# Side-chain replacements in a minibinder for a cupin domain

The target is a cupin domain from Pseudonocardiaceae.

Target sequence: MSSVMQKAAFDDAAEDRHGGVAKRSVSLDGVTATRVRYDPGARWSIDMAPDAGSPTCPLPHVAVMVEGTLRVRMDDGSEQDFHAGEVMMLPGGHDAWPVGDQPAAFVELSRGTDYYH

Starting binder: SVYMQYYMMIKEALDNHGLNDAETRALMKRLENIIKEMDRLEIISFKEEILLMRLLAQVRKGIAAGESDEQIRQKLRDGIDELQKAFEEYKNQ

Computed backbone of the complex, before any changes:
């Protein structure tokens, strides 16, 4: 880790978009932050699932909600809403969509090859 | 990385199934090397992530369906070939 202060803005990063789901990533000395934003009306099972070949997202998440409210439905049928300001921890096997007419967004942090050490 | 998480999930599925012969290990090394290069270039791409999701889904389906080891290896090979092609196209943009 660098001994100097660093910053980056998501709005300066390029957008990568798949249907109604977009992400932007910034990197600060081996730490990557990714903001994932769902447009109103977007849904993982509609926008991602057909191309992924899976009805739900297999990836676990630990993230901070930064905009709107994300409704998550787990494969076991349980549901929960995650609001801006909350930290969410999701097992793999979930669908997700914004509640209401506002977008929903969350930020995840990762380190390159050392993420899970 | 997000991409490395998919590698680990695929590896776990194959290991739990007991598919760890020399050819399978070579395919997984090839997959690992592609992902390390994607991480080194710090790419942001739904396309490559979706291909990794698809590969994981195909391996899990093959295992669940009781497919032969060679059928599962073929799904792995095909998915790695597709990922490699997409990544080479990404690099040439």
């Amino acid at each position: 880790m660098s001994s100097v202060m660093q910053k980056a803005a998501f709005d300066d990063a390029a957008e990568d978009r798949h249907g109604g789901v977009a992400k932007r990533s910034v990197s600060l000395d081996g730490v990557t932050a990714t903001r994932v934003r769902y447009d109103p009306g977007a849904r993982w099972s509609i926008d991602m699932a057909p191309d992924a070949g899976s009805p739900t997202c297999p990836l676990p998440h630990v993230a901070v909600m930064v905009e709107g409210t994300l409704r998550v439905r787990m494969d076991d049928g349980s549901e929960q809403d995650f609001h801006a300001g909350e930290v969410m921890m999701l097992p793999g096997g979930h669908d997700a969509w914004p509640v209401g007419d506002q977008p929903a967004a969350f930020v995840e942090l990762s380190r390159g090859t050392d993420y899970y050490h | 990385s997000v991409y490395m998480q998919y590698y680990m999930m695929i590896k776990e599925a194959l290991d739990n199934h007991g598919l760890n012969d020399a050819e399978t290990r070579a395919l997984m090394k090839r997959l690992e090397n592609i992902i390390k290069e994607m991480d080194r270039l710090e790419i942001i791409s739904f396309k490559e992530e979706i291909l990794l999701m698809r590969l994981l889904a195909q391996v899990r389906k093959g295992i669940a369906a009781g497919e032969s080891d060679e059928q599962i290896r073929q799904k792995l090979r095909d998915g790695i070939d597709e990922l490699q092609k997409a990544f080479e196209e990404y690099k040439n943009q």

All structures and outcomes here are computed predictions, and none comes from an assay.

## R54K + R60K

In binder helix 3, Arg54 hydrogen-bonds to the backbones of target Asp51 and Ala52, while Arg60 grazes target Pro58. The variant ranks level with the starting design, which remains the baseline. Lys54 keeps only the backbone-to-backbone bond with Ala52, and Lys60 makes no lasting contact, so neither arginine seems essential.

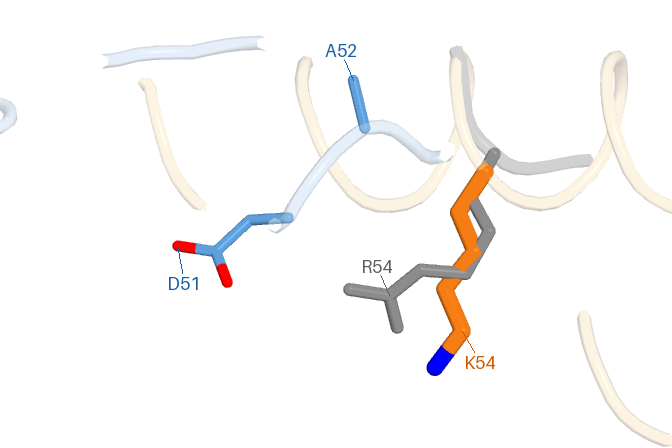
R54K beside target Asp51 and Ala52, with the old side chain gray, the new one orange and target residues blue. Dashes in these pictures mark polar contacts in a single prediction; a bond that most other predictions lack is treated as absent in the text.

## F46Y + E49L

Phe46, in helix 3, lies against target Asp16, Arg17, His18, Val21, Ala22, Lys23 and Met48. Nearby Glu49 forms a salt bridge with that lysine. The variant ranks far worse and has no reliable placement on the target. Leucine cannot pair with a charge, and tyrosine's hydroxyl may crowd a snug site; either could be responsible.

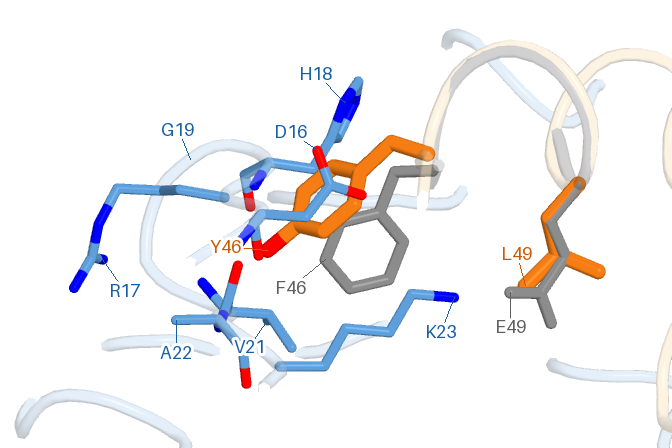
F46Y + E49L overlaid on the baseline pose, near target Asp16, His18, Val21 and Lys23.

## I44H + Y90L

Ile44, in the loop before helix 3, rests on target Lys23 and Ser25. Tyr90, in helix 4, is outside the interface. The pair is predicted to be helpful and becomes the baseline. His44 touches target Ser25 and Thr32 and hydrogen-bonds to Ser27, and binder Ser1 gains a backbone bond with target Arg111. A polar ring plausibly suits this hydroxyl-rich strand surface, though Leu90 could contribute without touching the target.

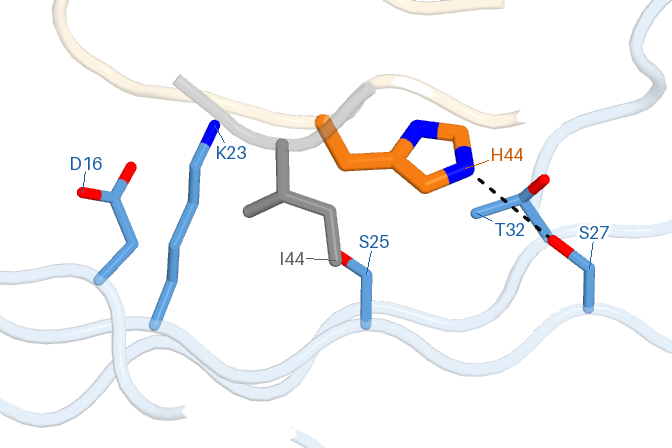
I44H among target Lys23, Ser25, Ser27 and Thr32.

## V2T

Val2, in helix 1, sits against target Leu59. This single replacement ranks better and is carried forward. Thr2 only brushes target Leu59 and Ser110, so the contacts do not explain the gain. A similarly shaped but more polar residue may suit the exposed start of the helix.

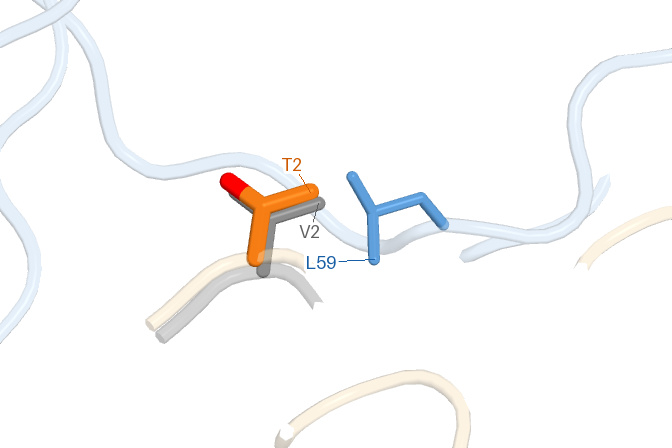
V2T next to target Leu59.

## N33E

Asn33, in helix 2, has no regular partner on the target. The replacement is predicted to be harmless, without improving on the baseline, and is not kept. Glu33 also stays clear of the target, although binder Lys36 now meets target Thr113.

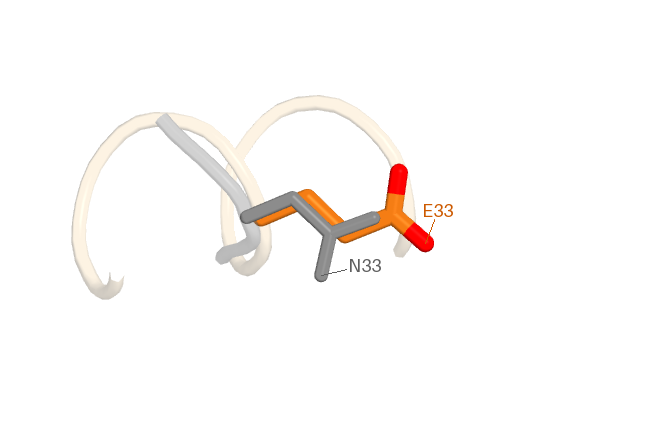
N33E, with no target residue close enough to draw.

## Q5F + F46H

Gln5, in helix 1, contacts target Leu59, and Phe46 occupies its broad site around target His18 and Val21. This variant ranks far worse, with no dependable pose. Histidine is smaller and more polar than phenylalanine and may fill the site poorly, but added bulk at binder position 5 could also interfere.

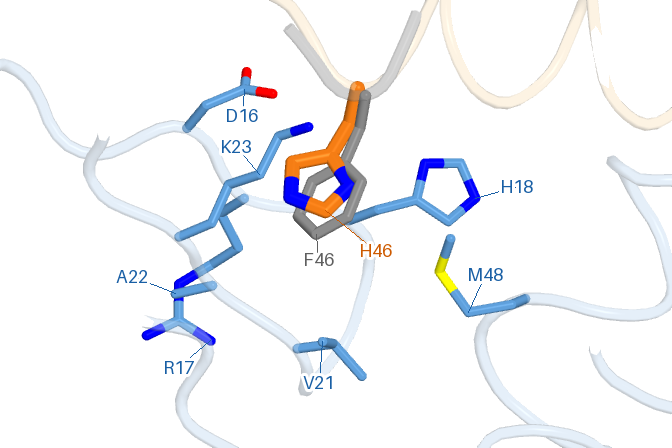
F46H overlaid on the baseline pose, near target His18, Val21, Lys23 and Met48.

## R40K + E42R + A64E

Glu42, in the loop after helix 2, leans on target Ser27. Arg40 in helix 2 and Ala64 in helix 3 make no persistent contact. The ranking hardly moves, and the baseline stands. Arg42 simply takes over the Ser27 contact, while binder Lys36 and Asp39 reach target Thr113 without evident benefit.

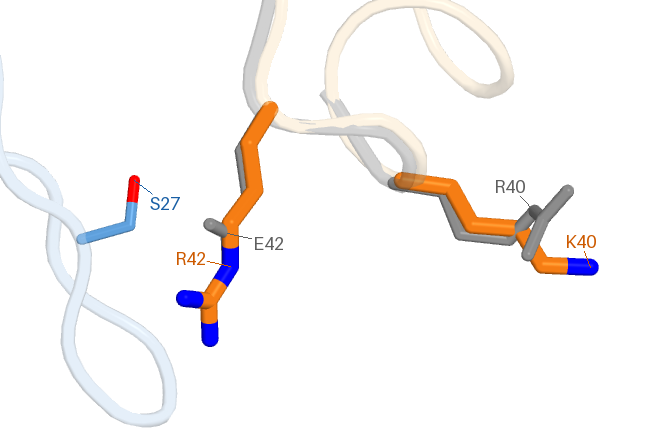
E42R and R40K, with target Ser27.

## K47Y + R60G

These helix 3 residues are peripheral: Lys47 skims target Asp16, and Arg60 skims target Pro58. Together the replacements are predicted to be very harmful, leaving the docking uncertain. Such light contacts hardly account for this. Glycine may destabilize the helix, or losing positive charge near an acidic target may matter.

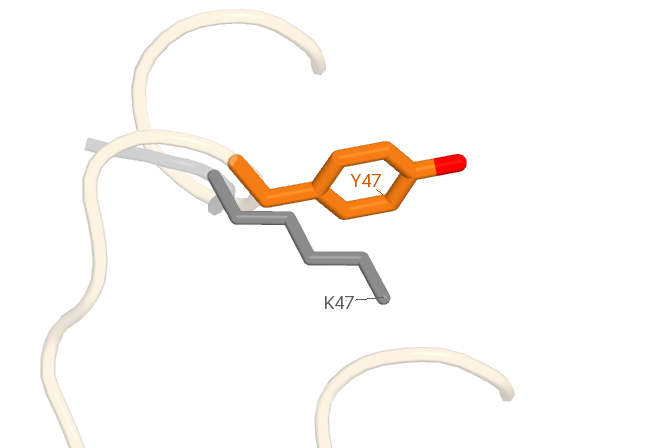
K47Y overlaid on the baseline pose, with no target residue within drawing range.

## S1Y + E49Y + M53W

The binder's Ser1 bonds through its backbone to target Arg111, Glu49 pairs with target Lys23, and Met53 nestles against target Trp44 and Ala52. The variant ranks far below the baseline and finds no convincing pose. It removes the salt bridge and adds three bulky rings, so lost charge pairing and crowding are both plausible causes.

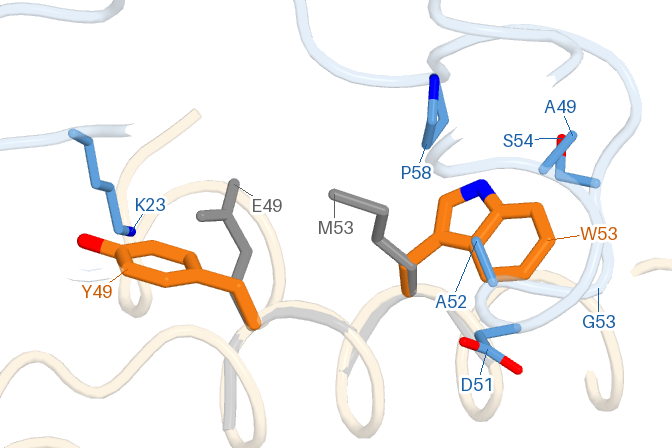
M53W and E49Y overlaid on the baseline pose, near target Lys23, Ala52 and Pro58.

## S1W + M53Y

Aromatic rings replace Ser1, with its bond to target Arg111, and Met53, beside target Trp44 and Ala52. Again the ranking is far worse, and the placement is unreliable. Since binder Glu49 is intact here, added bulk at position 1 or 53 appears sufficient to cause trouble. Flexible methionine may fit where a rigid ring cannot.

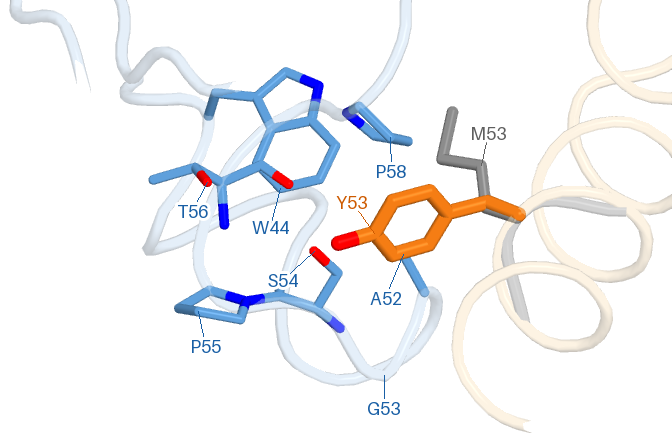
M53Y overlaid on the baseline pose, near target Trp44, Ala52 and Pro58.

## F46D + L56M

Phe46 covers the patch that includes target Val21 and Met48, while Leu56, further along helix 3, touches target Pro58. The combination is predicted to be strongly harmful, and no clear pose emerges. Aspartate gives up the ring and brings negative charge near target Asp16, making it a likelier cause than the conservative L56M.

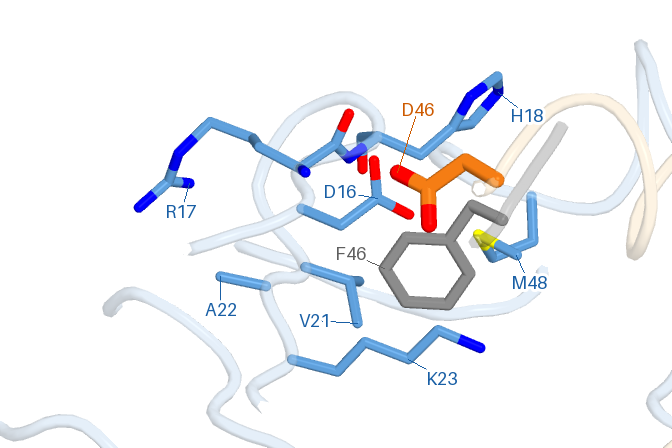
F46D overlaid on the baseline pose, near target Asp16, His18, Val21 and Met48.

## E42R + E48F + A64E

Glu42 contacts target Ser27, whereas Glu48 and Ala64, in helix 3, have no steady partners. The variant ranks better, and all three replacements enter the baseline. Arg42 now hydrogen-bonds to the Ser27 backbone and forms a salt bridge with target Asp29. Binder Lys36 gains target Thr113, and Phe46 loses target Ala22.

The new charge pair is a plausible benefit, but E42R + A64E made no difference when combined with R40K. Phe48 makes no regular target contact, so it may help indirectly, or retaining Arg40 may matter.

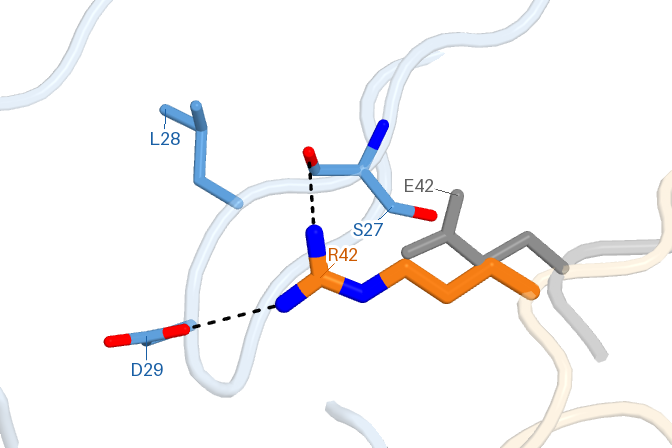
E42R beside target Ser27, Leu28 and Asp29.

## I35M + E49V

Ile35, in helix 2, only just reaches target Thr113, and Glu49 holds the salt bridge to target Lys23. The result ranks far worse, without a trustworthy pose. Valine removes the charge and is less favorable in a helix. Leucine and tyrosine at this position accompanied the same outcome, which implicates the loss of Glu49 without isolating it.

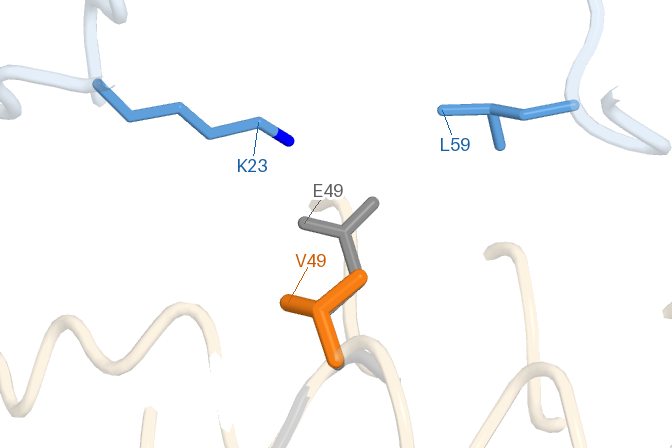
E49V overlaid on the baseline pose, with target Lys23 and Leu59.

## M4I + K36E

Met4, in helix 1, touches target Thr113 and Tyr116. Lys36, in helix 2, touches target Thr113 and His117. Predicted to be helpful, the pair joins the baseline.

Ile4 adds target Gly112 to its contacts, and binder Met8 meets Tyr116. Binder Ser1 trades its bond to target Arg111 for backbone bonds to target Thr32 and Ser110. Glu36 keeps Thr113 but lies near the like charge of target Asp114. Better seating of helix 1 may outweigh that repulsion, though the two replacements are not tested separately.

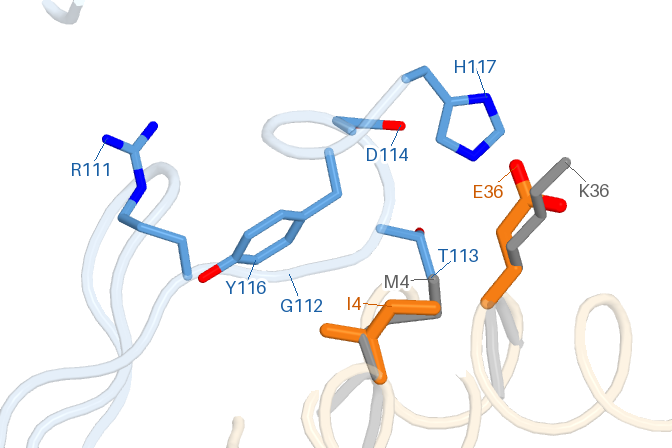
M4I + K36E near target Gly112, Thr113, Asp114, Tyr116 and His117.

## I35T + R42H

Ile35 lightly touches target Thr113, while Arg42 engages target Ser27, Leu28 and Asp29. The variant ranks far worse. His42 retains only simple contact with Ser27, and Thr35 leaves the interface. Binder Ser1 loses both hydrogen bonds and Thr2 loses target Leu59, although Met53 gains target Pro58. Histidine probably lacks the reach and charge to pair with Asp29, and threonine may weaken helix 2.

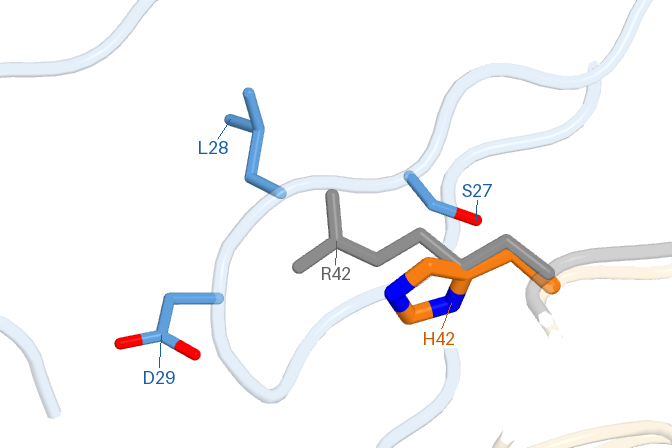
R42H beside target Ser27, Leu28 and Asp29.

## Y6F + I35M

Tyr6, in helix 1, rests on target Leu59, and Ile35 borders target Thr113. The pair ranks worse and is dropped. Both new residues keep those contacts, but binder Met8 loses target Tyr116, Met9 loses Leu59, and Ser1 exchanges target Thr32 for Arg111. Binder Asp39 gains target Gly112. Helix 1 may be seated less well. Because I35M permits a pose here, E49V looks the likelier cause of the earlier lost pose.

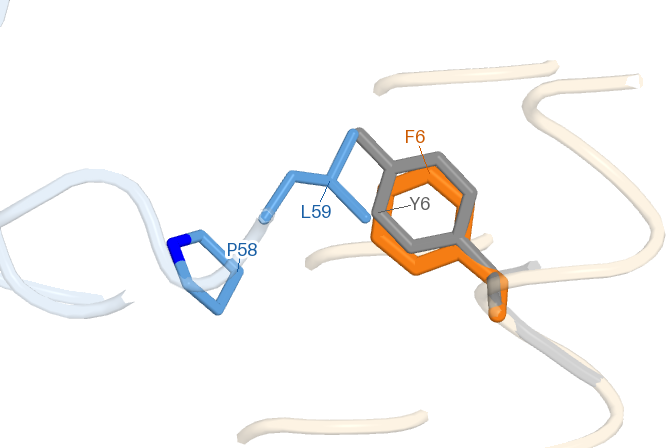
Y6F near target Pro58 and Leu59.

## D39E

Asp39, in helix 2, hydrogen-bonds to the backbone of target Thr113. Lengthening it is predicted to be harmless but no help, so the baseline keeps aspartate. Glu39 preserves the bond, adds another to Thr113, and lies against that residue and target Gly112. The cost of ordering a longer side chain may offset these additions.

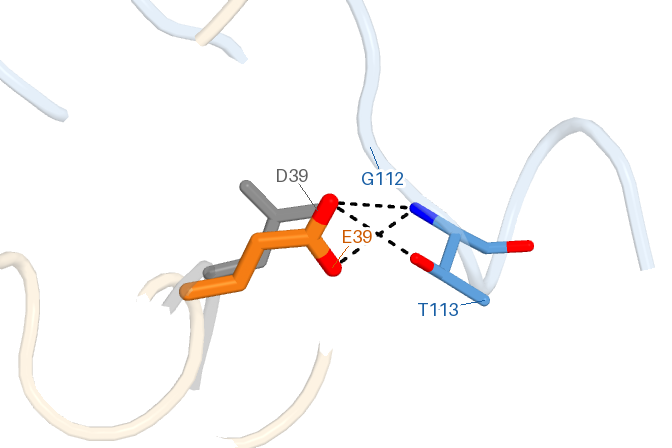
D39E beside target Gly112 and Thr113.

## D39N + R54Q + R60I

Asp39 bonds to target Thr113, Arg54 bonds to target Asp51 and Ala52, and Arg60 grazes target Pro58. The variant ranks far worse and cannot be placed with confidence. All three replacements remove a charge, whereas the tolerated D39E, R54K and R60K preserve it. Charge may therefore matter, but no single position can be blamed.

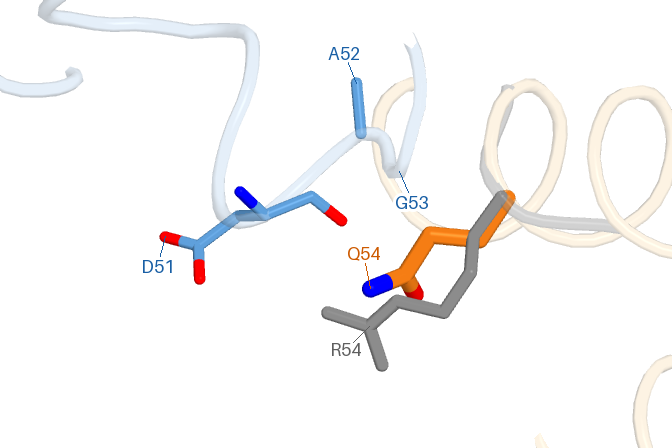
R54Q overlaid on the baseline pose, near target Asp51, Ala52 and Gly53.

## The resulting design

The best design is the baseline reached with M4I + K36E, which also carries V2T, E42R, I44H, E48F, A64E and Y90L. It ranks far better than the start, and its interface is predicted with confidence.

Final binder: STYIQYYMMIKEALDNHGLNDAETRALMKRLENIIEEMDRLRIHSFKFEILLMRLLAQVRKGIEAGESDEQIRQKLRDGIDELQKAFEELKNQ

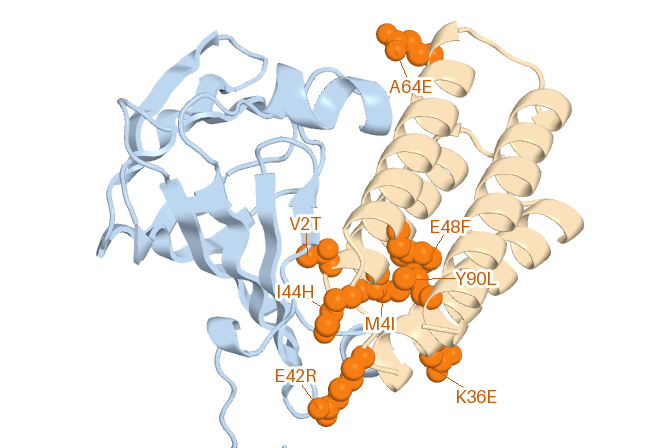
The final complex, with the target pale blue, the binder pale orange and side chains that differ from the start as orange spheres.

## What the predictions favor for this target

Binder helix 3 appears to anchor the complex. The predictions favor Phe46 against target His18, Val21 and Met48, acidic Glu49 opposite target Lys23, and flexible Met53 beside target Trp44 and Ala52. Every variant altering these positions loses its pose, though each also contains other replacements.

In the preceding loop, the favored residues are a long, positive Arg42 that reaches target Asp29 and a polar His44 that bonds to target Ser27. At the binder's N-terminus, the predictions favor small Ser1, polar Thr2, hydrophobic Ile4 and Met8 against target Tyr116, and Tyr6 and Met9 against target Leu59. In helix 2, either acidic residue suits position 39, facing target Thr113.

The predictions argue against replacing Phe46 with a more polar residue, neutralizing Glu49, or placing large rings at binder positions 1 and 53. They also favor keeping Ile35, positive charge at positions 54 and 60, and caution with peripheral residues, whose few contacts do not guarantee that they can be replaced freely.